A binder for this site on an HNH endonuclease from Eubacteriales faced a mixed chemical problem. Greasy side chains, some on loops and some on helices, lay among arginines, acidic residues and exposed backbone. Covering nonpolar surface is generally favorable, but polar groups that lose their water need new partners.

The target sequence was: MEENKEAIREFYATCAFPKEGKKKKKKKKQNGWKGKAHRRCRYTGRTCAERHELFYGSGKHQISIDLGFQVDLCPPIHRLFHGIVGKADLEALNVPGMFPDPKKWAAKEVEELRQGCQESWEAKQTELGITPEEARARWIELIGRSYL

The starting design, a 71-residue minibinder, was: NEDDINAEYMVRFLMFANPELSDPRKRERIKEIILSNPKLLEIIRKIPSMDLKEYMEKFMEILEEVKKELQ

Here is the predicted structure of the unmutated complex.
């Protein structure tokens, strides 16, 4: 129980028992980032997937976390999405006739995923009574551009 | 159910990688082929633990069988 910050929060959930895992920093937890076994890779269905934020740079990383603009990926595909994939990973993904260019595939997938985030977010705005035009403008203010 | 979930992962990847299988009406048929074939069902039950190389190898095996069944 490092830091009395728990007590400072008025401790509605006063400690006592098994706590969430050891926290290393004050940064908001990335929603079960620590290897939650139920996270499945979007593409292969493998468990223990890593959570990838779809928007980053200039504070967008935290926006992605806060709003759930995230995708779960097995480690090799996660490395591919970051552009740091190794030769063995590329060879496994380069199925003849289907994935001749895994990096190009990953770039296209990232763009499509970002579009889906925008579509979903704007739809929620209009459900709250915001016009589509205002929802689009708010998205651009939040993220910096439109993907649609 | 877990088998249905695992089949969906494979179905989505098959449709993504093979445009001729992308017809929404084929989606349910492809899933049915996978779930009703004992050999393919055993493959998808292992999806949660497959590394990438094994997954791609099994993907090819499933794709060949699905194409055969759809002809």
């Amino acid at each position: 129980m490092e830091e009395n910050k728990e007590a400072i929060r008025e401790f509605y959930a006063t400690c006592a028992f098994p706590k969430e895992g050891k926290k290393k920093k004050k940064k908001k937890k990335q929603n079960g980032w620590k290897g939650k076994a139920h996270r499945r890779c979007r593409y292969t269905g493998r468990t223990c997937a890593e959570r990838h934020e779809l928007f980053y740079g200039s504070g967008k990383h935290q926006i992605s976390i806060d709003l759930g603009f995230q995708v779960d990926l097995c480690p090799p595909i996660h490395r591919l999405f970051h552009g740091i994939v190794g030769k063995a990973d590329l060879e496994a993904l380069n199925v003849p006739g289907m994935f001749p260019d895994p990096k190009k595939w990953a770039a296209k997938e990232v763009e499509e995923l970002r579009q889906g985030c925008q579509e979903s977010w704007e739809a929620k705005q209009t459900e709250l009574g915001i016009t589509p035009e205002e929802a689009r403008a708010r998205w651009i203010e939040l993220i910096g551009r439109s993907y649609l | 159910n877990e088998d249905d979930i695992n089949a969906e992962y494979m179905v989505r990847f098959l449709m993504f990688a093979n445009p001729e299988l992308s017809d929404p009406r084929k989606r349910e048929r492809i899933k049915e082929i996978i779930l009703s074939n004992p050999k393919l069902l055993e493959i998808i039950r292992k999806i949660p633990s497959m590394d990438l190389k094994e997954y791609m190898e099994k993907f090819m095996e499933i794709l060949e069988e699905v194409k055969k069944e759809l002809q």

All structures and changes in binding described here were predicted, not measured.

At the start, the binder's helix 1 laid Tyr9 along the target's Arg40 to Gly45 loop, with Phe13 and Phe16 against target aromatics. Helix 3 hydrogen-bonded to target Thr47, and helix 4 covered target Pro76, Ala92, Leu93, Val95 and Met98. Each candidate was made from, and compared with, the best design so far, called the reference.

## Candidate 1

The Asn6Asp/Tyr9His/Phe13Trp/Leu52Ile variant was predicted to bind far worse. In the reference, binder Asn6 hydrogen-bonded to target Arg40, Tyr9 lay along that arginine's loop, and Phe13 met target Tyr43 and Phe99. Binder Leu52 sat against target Pro76, Ala92 and Leu93. The variant could not be placed reliably on the target, so its contacts offered no explanation.

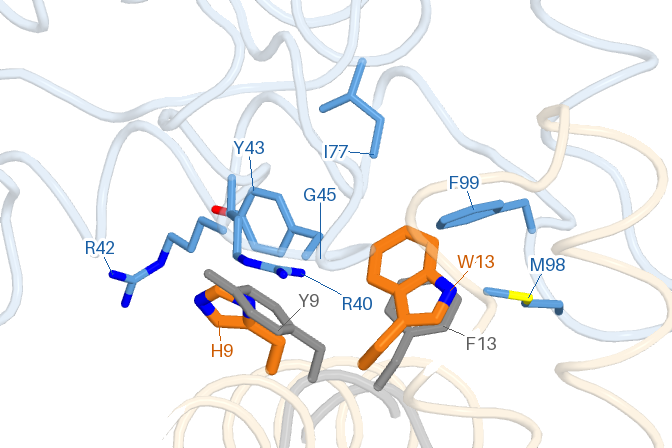
Tyr9His and Phe13Trp are shown near target Arg40, Arg42, Tyr43 and Phe99, with old side chains gray, new ones orange and target residues blue. In every panel, a dashed line is a polar contact in that particular model; the text goes by what most predictions agree on, which may be fewer bonds.

## Candidate 2

Once Phe16Met/Ile47Asp/Pro48Leu/Lys53Tyr was introduced, the modelled binder held the target far more loosely. It shifted position, and binder Leu48 contacted target Arg46 without the proline's backbone hydrogen bonds to target Thr47. Binder Asp47 lost touch with target Gly45, and Met16 traded target Phe99 and Trp105 for Tyr43. New contacts from binder Tyr53 to target Ala92 and Val95 apparently could not compensate.

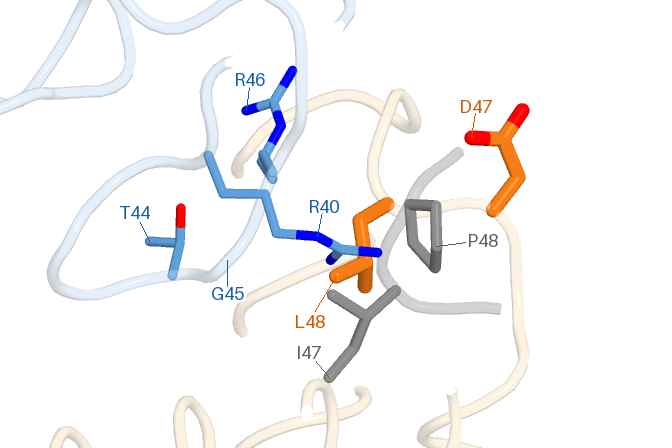
Pro48Leu and Ile47Asp are shown near target Arg40, Gly45 and Arg46, with the old binder overlaid on the new pose.

## Candidate 3

With Phe16Leu/Ser49Pro/Leu63Phe, predicted binding suffered greatly. No dependable complex emerged, leaving the cause uncertain. Binder position 16 gave up a ring that had met target Phe99 and Trp105, while position 63 grew bulkier beside target Met98. Binder Ser49 had only grazed target Arg46, but proline, lacking an amide hydrogen, might have disturbed helix 3.

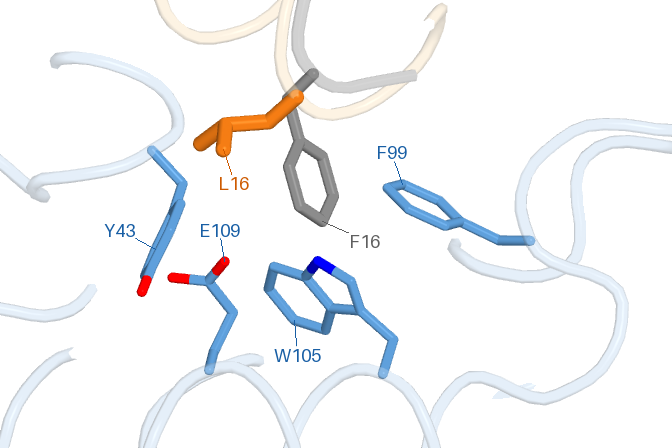
Phe16Leu is overlaid on the earlier pose, near target Tyr43, Phe99, Trp105 and Glu109.

## Candidate 4

The Tyr9Leu variant was computed to bind far worse. From helix 1, the tyrosine had rested on target Arg40, Arg42, Thr44 and Gly45, whereas leucine only brushed this loop. This lone substitution suggested that hydrophobicity was not enough: a long, flat side chain probably covered the arginines and backbone in a way that a shorter, branched one could not.

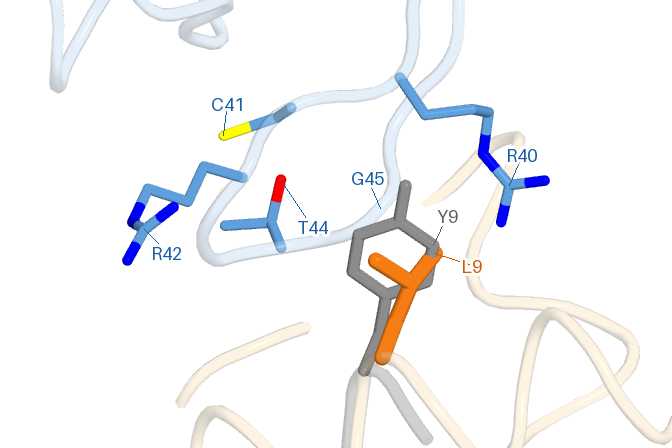
Tyr9Leu is shown beside target Arg40, Cys41, Arg42, Thr44 and Gly45.

## Candidate 5

Once Phe16Lys/Lys31Met/Leu52Phe was in place, the binder was predicted to bind more tightly, and this became the reference. Binder Lys16 exchanged aromatic packing for salt bridges to target Glu109 and Glu112. On helix 4, Phe52 kept the leucine's contacts with target Pro76, Ala92 and Leu93 and added Thr44, Cys74 and Ile77. Binder position 31, on helix 2, made no lasting contact before or after. Charge pairing and fuller packing were both plausible causes, and could not be separated.

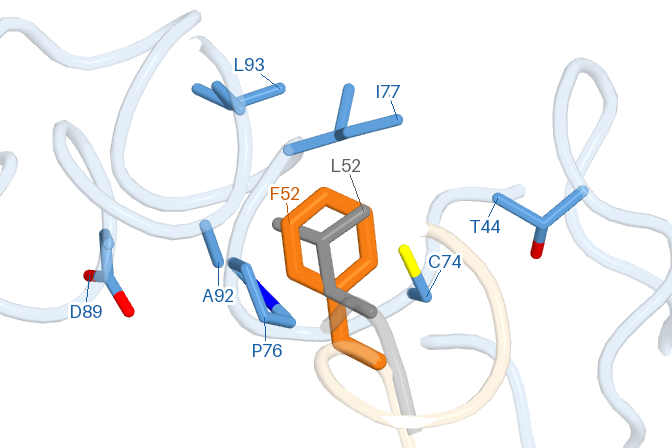
Leu52Phe is shown among target Thr44, Cys74, Pro76, Ile77, Ala92 and Leu93.

## Candidate 6

With Met50Ile/Phe52Asn/Met56Phe, computed binding suffered. Binder Asn52 hydrogen-bonded to target Arg46 and still touched Pro76, but gave up the ring's other packing. Binder Ile50 added packing against target Arg46, and Phe56 reached target Leu93, Val95 and Met98. These additions seemingly did not repay the nonpolar contact lost at position 52.

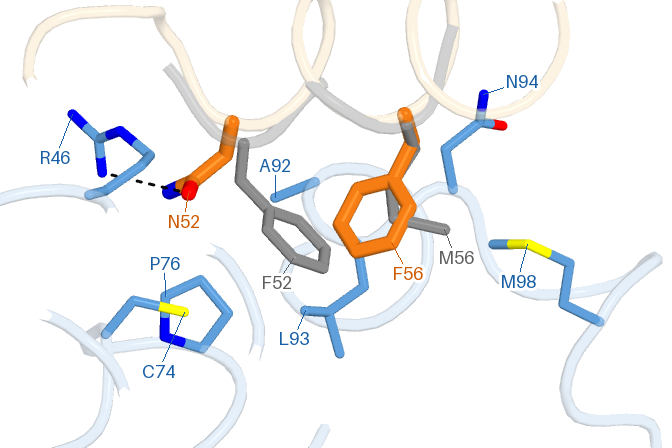
Phe52Asn and Met56Phe are shown near target Arg46, Pro76, Leu93 and Met98, with the old binder overlaid on the new pose.

## Candidate 7

The Phe13Met/Lys16Ala/Tyr55Asn/Met56Leu variant was expected to bind far worse. Binder Ala16 could not form salt bridges to target Glu109 and Glu112, and Met13 kept target Tyr43 but lost Phe99 and Trp105. On helix 4, Asn55 hydrogen-bonded to the backbone of target Thr44, and Leu56 met target Val95, Met98 and Phe99. The losses on helix 1 therefore looked the likelier cause.

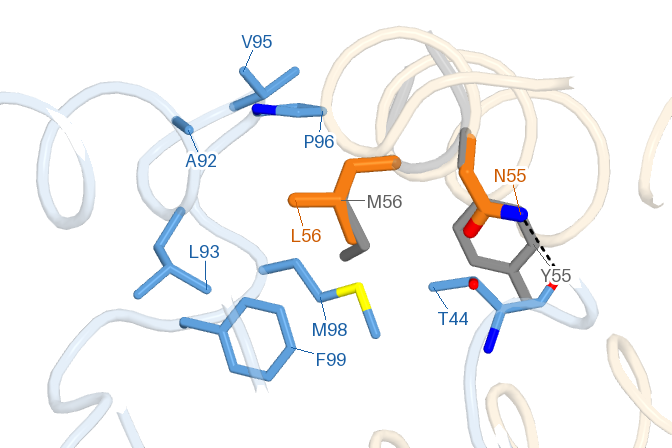
Met56Leu and Tyr55Asn are shown near target Thr44, Val95, Met98 and Phe99, with the old binder overlaid on the new pose.

## Candidate 8

Once Ile5Leu/Phe13His/Phe59Leu/Met60Ile was introduced, predicted binding became far looser. The smaller, more polar His13 retained target Phe99 but lost Tyr43 and Trp105. The other three changed less: binder Leu5 still skimmed target Arg40, Leu59 still met target Met98, and Ile60 kept target Val95 while losing Pro96. Suspicion again fell on position 13, although it was never varied alone.

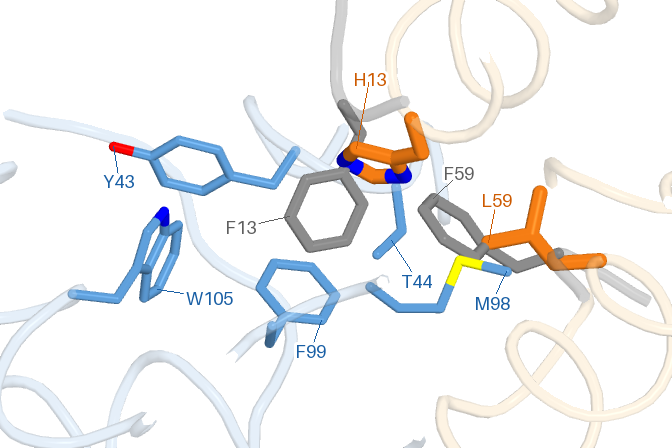
Phe13His and Phe59Leu are shown with target Tyr43, Met98, Phe99 and Trp105.

## Candidate 9

With Phe52Tyr, modelled binding suffered greatly. The only addition was a hydroxyl, on a binder ring surrounded by target residues including Pro76, Ile77, Ala92 and Leu93. No trustworthy placement was found, so the reason had to be inferred: the hydroxyl may have lacked room, or a hydrogen-bond partner, in this largely nonpolar pocket.

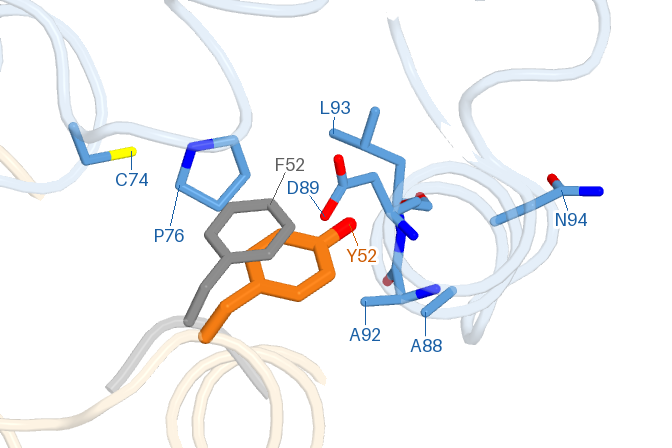
Phe52Tyr is overlaid on the earlier pose, among target Cys74, Pro76, Asp89, Ala92 and Leu93.

## Candidate 10

The Ile5Leu/Ile47Val/Tyr55Arg/Met56Glu variant was predicted to bind far worse. Its position on the target was unresolved. The first two substitutions were conservative, but the others put charges on helix 4, where binder Tyr55 had rested on target Thr44 and Met56 on target Ala92. The cost of stripping water from those charges was one possible explanation.

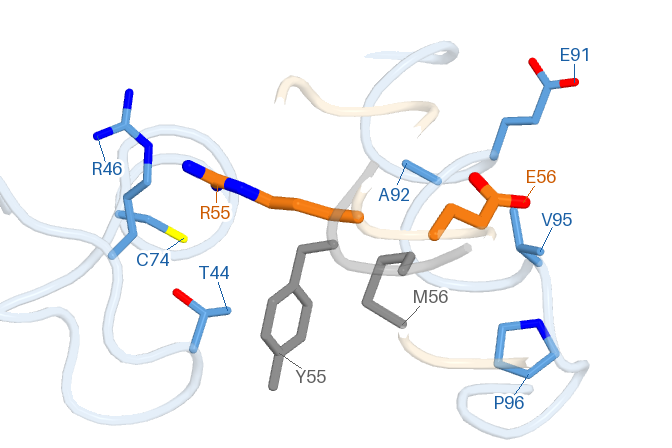
Tyr55Arg and Met56Glu are overlaid on the earlier pose, near target Thr44, Arg46, Ala92 and Val95.

## Candidate 11

Once Asn6Ala/Arg12Lys/Pro48Val/Leu63Glu was in place, the binder was computed to bind far more loosely. In the reference, binder Asn6 hydrogen-bonded to target Arg40, Arg12 to the backbone of target Arg42, and Pro48 to target Arg46 and Thr47. Binder Leu63 had no stable contact. Disturbing several attachments to one loop may have been too much, but there was no reliable structure to confirm it.

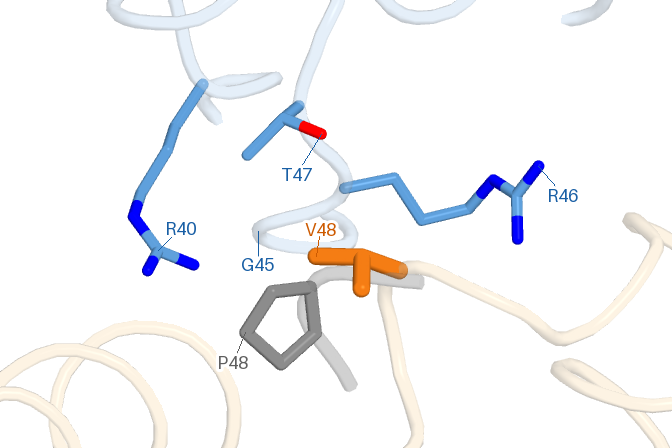
Pro48Val is shown with target Arg40, Gly45, Arg46 and Thr47.

## Candidate 12

With Ile5Leu, predicted binding was essentially unaffected, and the substitution was not kept. Both isomers only grazed target Arg40 from helix 1, so there was little to gain or lose. By inference, the same substitution had probably been a bystander in candidates 8 and 10.

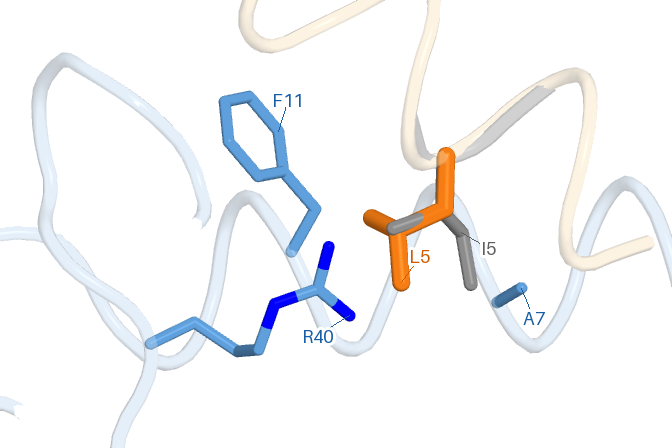
Ile5Leu is shown near target Ala7, Phe11 and Arg40, with the old binder overlaid on the new pose.

## Candidate 13

The Met60Ala variant was predicted to bind better and became the reference. On helix 4, alanine kept the contact with target Val95 and gave up Pro96. Elsewhere, binder Phe13 reached target Thr44, while binder Lys16 and Asn18 gained hydrogen bonds to target Trp105 and Gly97, respectively. Some contacts with target Arg40 and Arg46 disappeared, including the salt bridge from binder Glu2. Removing bulk may have let the binder settle more comfortably against the target loop around Gly97.

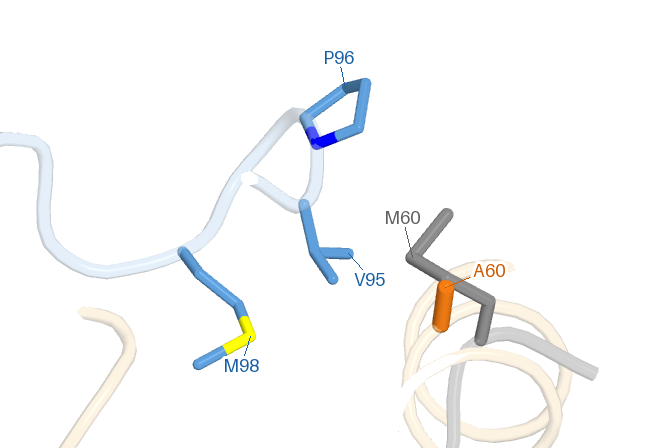
Met60Ala is shown beside target Val95, Pro96 and Met98.

## Candidate 14

Once Ile5Lys/Arg12Phe/Asp51Gln/Phe52Leu was introduced, the modelled binder bound about as before, and the reference stood. Binder Phe12 replaced a hydrogen bond with packing against target Tyr12, Cys15, Arg42 and Tyr43, and binder Gln51 gained a hydrogen bond to target Arg46. However, binder Lys5 brought positive charge near target Arg40, and Leu52 lost target Cys74 and Ile77. Gains and losses may have cancelled.

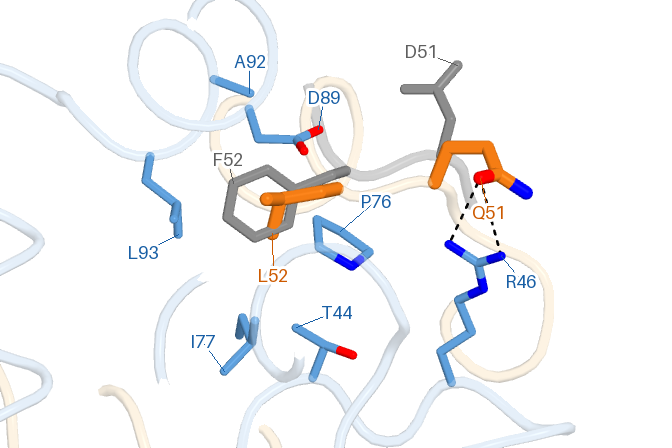
Phe52Leu and Asp51Gln are shown near target Arg46, Pro76, Ile77 and Leu93, with the old binder overlaid on the new pose.

## Candidate 15

With Asn18Phe/Pro48Tyr/Glu57Lys/Leu63Gly, computed binding improved, and all four substitutions entered the reference. From a binder loop, Phe18 traded a hydrogen bond for packing on target Val95, Gly97 and Met98. On helix 3, Tyr48 spread over target Arg40, Thr44, Gly45 and Arg46 while its backbone bonded to target Thr47. Binder position 57 remained without a steady partner, and Gly63 lost the leucine's contact with target Gly97. The new rings were the likeliest contributors, though neither was tested alone.

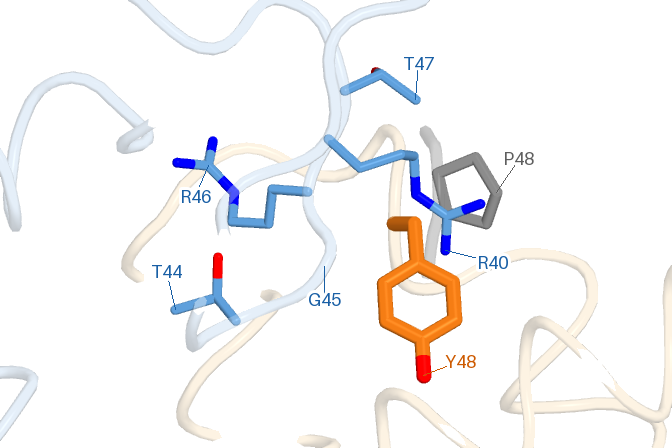
Pro48Tyr is shown against target Arg40, Thr44, Gly45, Arg46 and Thr47.

## Candidate 16

The Asn6Met/Tyr48Phe/Phe52Lys variant was expected to bind far worse. It removed the binder amide that had bonded to target Arg40, took the hydroxyl from position 48, and put a charge where a ring had met target Pro76, Ala92 and Leu93. Lys52 seemed a likely culprit despite nearby target Asp89, but without a credible model of the complex the blame could not be assigned.

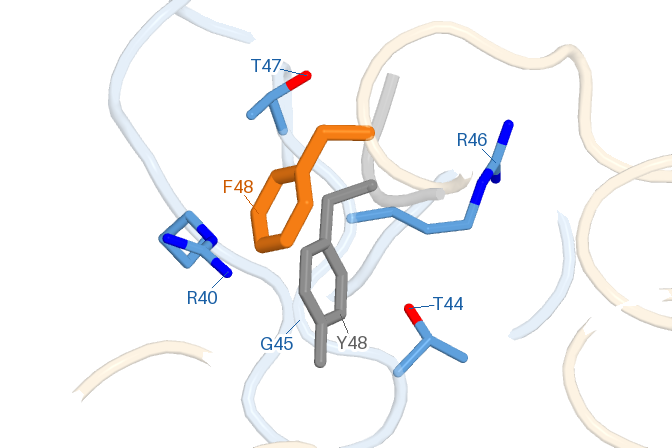
Tyr48Phe is overlaid on the earlier pose, near target Arg40, Gly45, Arg46 and Thr47.

## What the predictions favored

The best design was candidate 15: NEDDINAEYMVRFLMKAFPELSDPRKRERIMEIILSNPKLLEIIRKIYSMDFKEYMKKFAEIGEEVKKELQ

It carried Phe16Lys/Asn18Phe/Lys31Met/Pro48Tyr/Leu52Phe/Glu57Lys/Met60Ala/Leu63Gly and was predicted to bind far better than the start, with a confidently modelled interface.

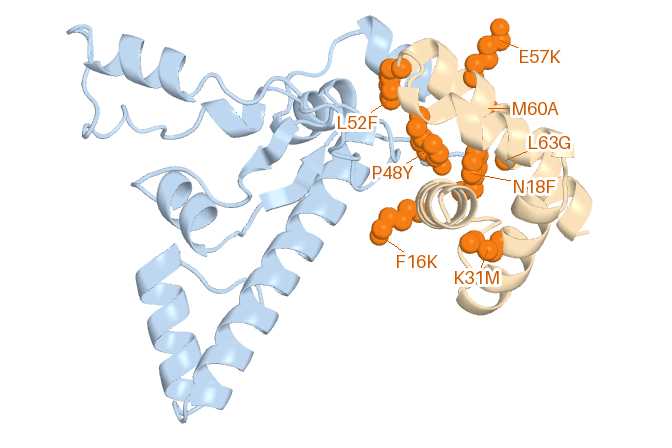
The final complex is shown with the target pale blue, the binder pale orange and side chains that differ from the start as orange spheres.

Along the target's Arg40 to Thr47 loop, the predictions favored flat rings supported by hydrogen bonds: binder tyrosines at 9, 48 and 55, with Asn6 and the backbone at 48 and 50. The evidence was firmest for Tyr9, which leucine could not replace. They also favored binder Phe13 against target Tyr43 and Trp105, and a positive Lys16 facing target Glu109 and Glu112, though both preferences rested on combined substitutions.

On the target's nonpolar surface, the predictions favored phenylalanine at binder position 52, with leucine workable in some combinations. Binder Phe18, Met56 and Phe59 gathered around target Met98, and a small alanine at 60 suited target Val95. Binder positions 31, 57 and 63 made no steady contact in the end and may have been passengers. The changes to avoid were a hydroxyl on the ring at 52 and an aliphatic replacement like leucine at 9, and, less certainly, other polar groups at 52, loss of the phenyl ring at 13, and charges at 55 and 56.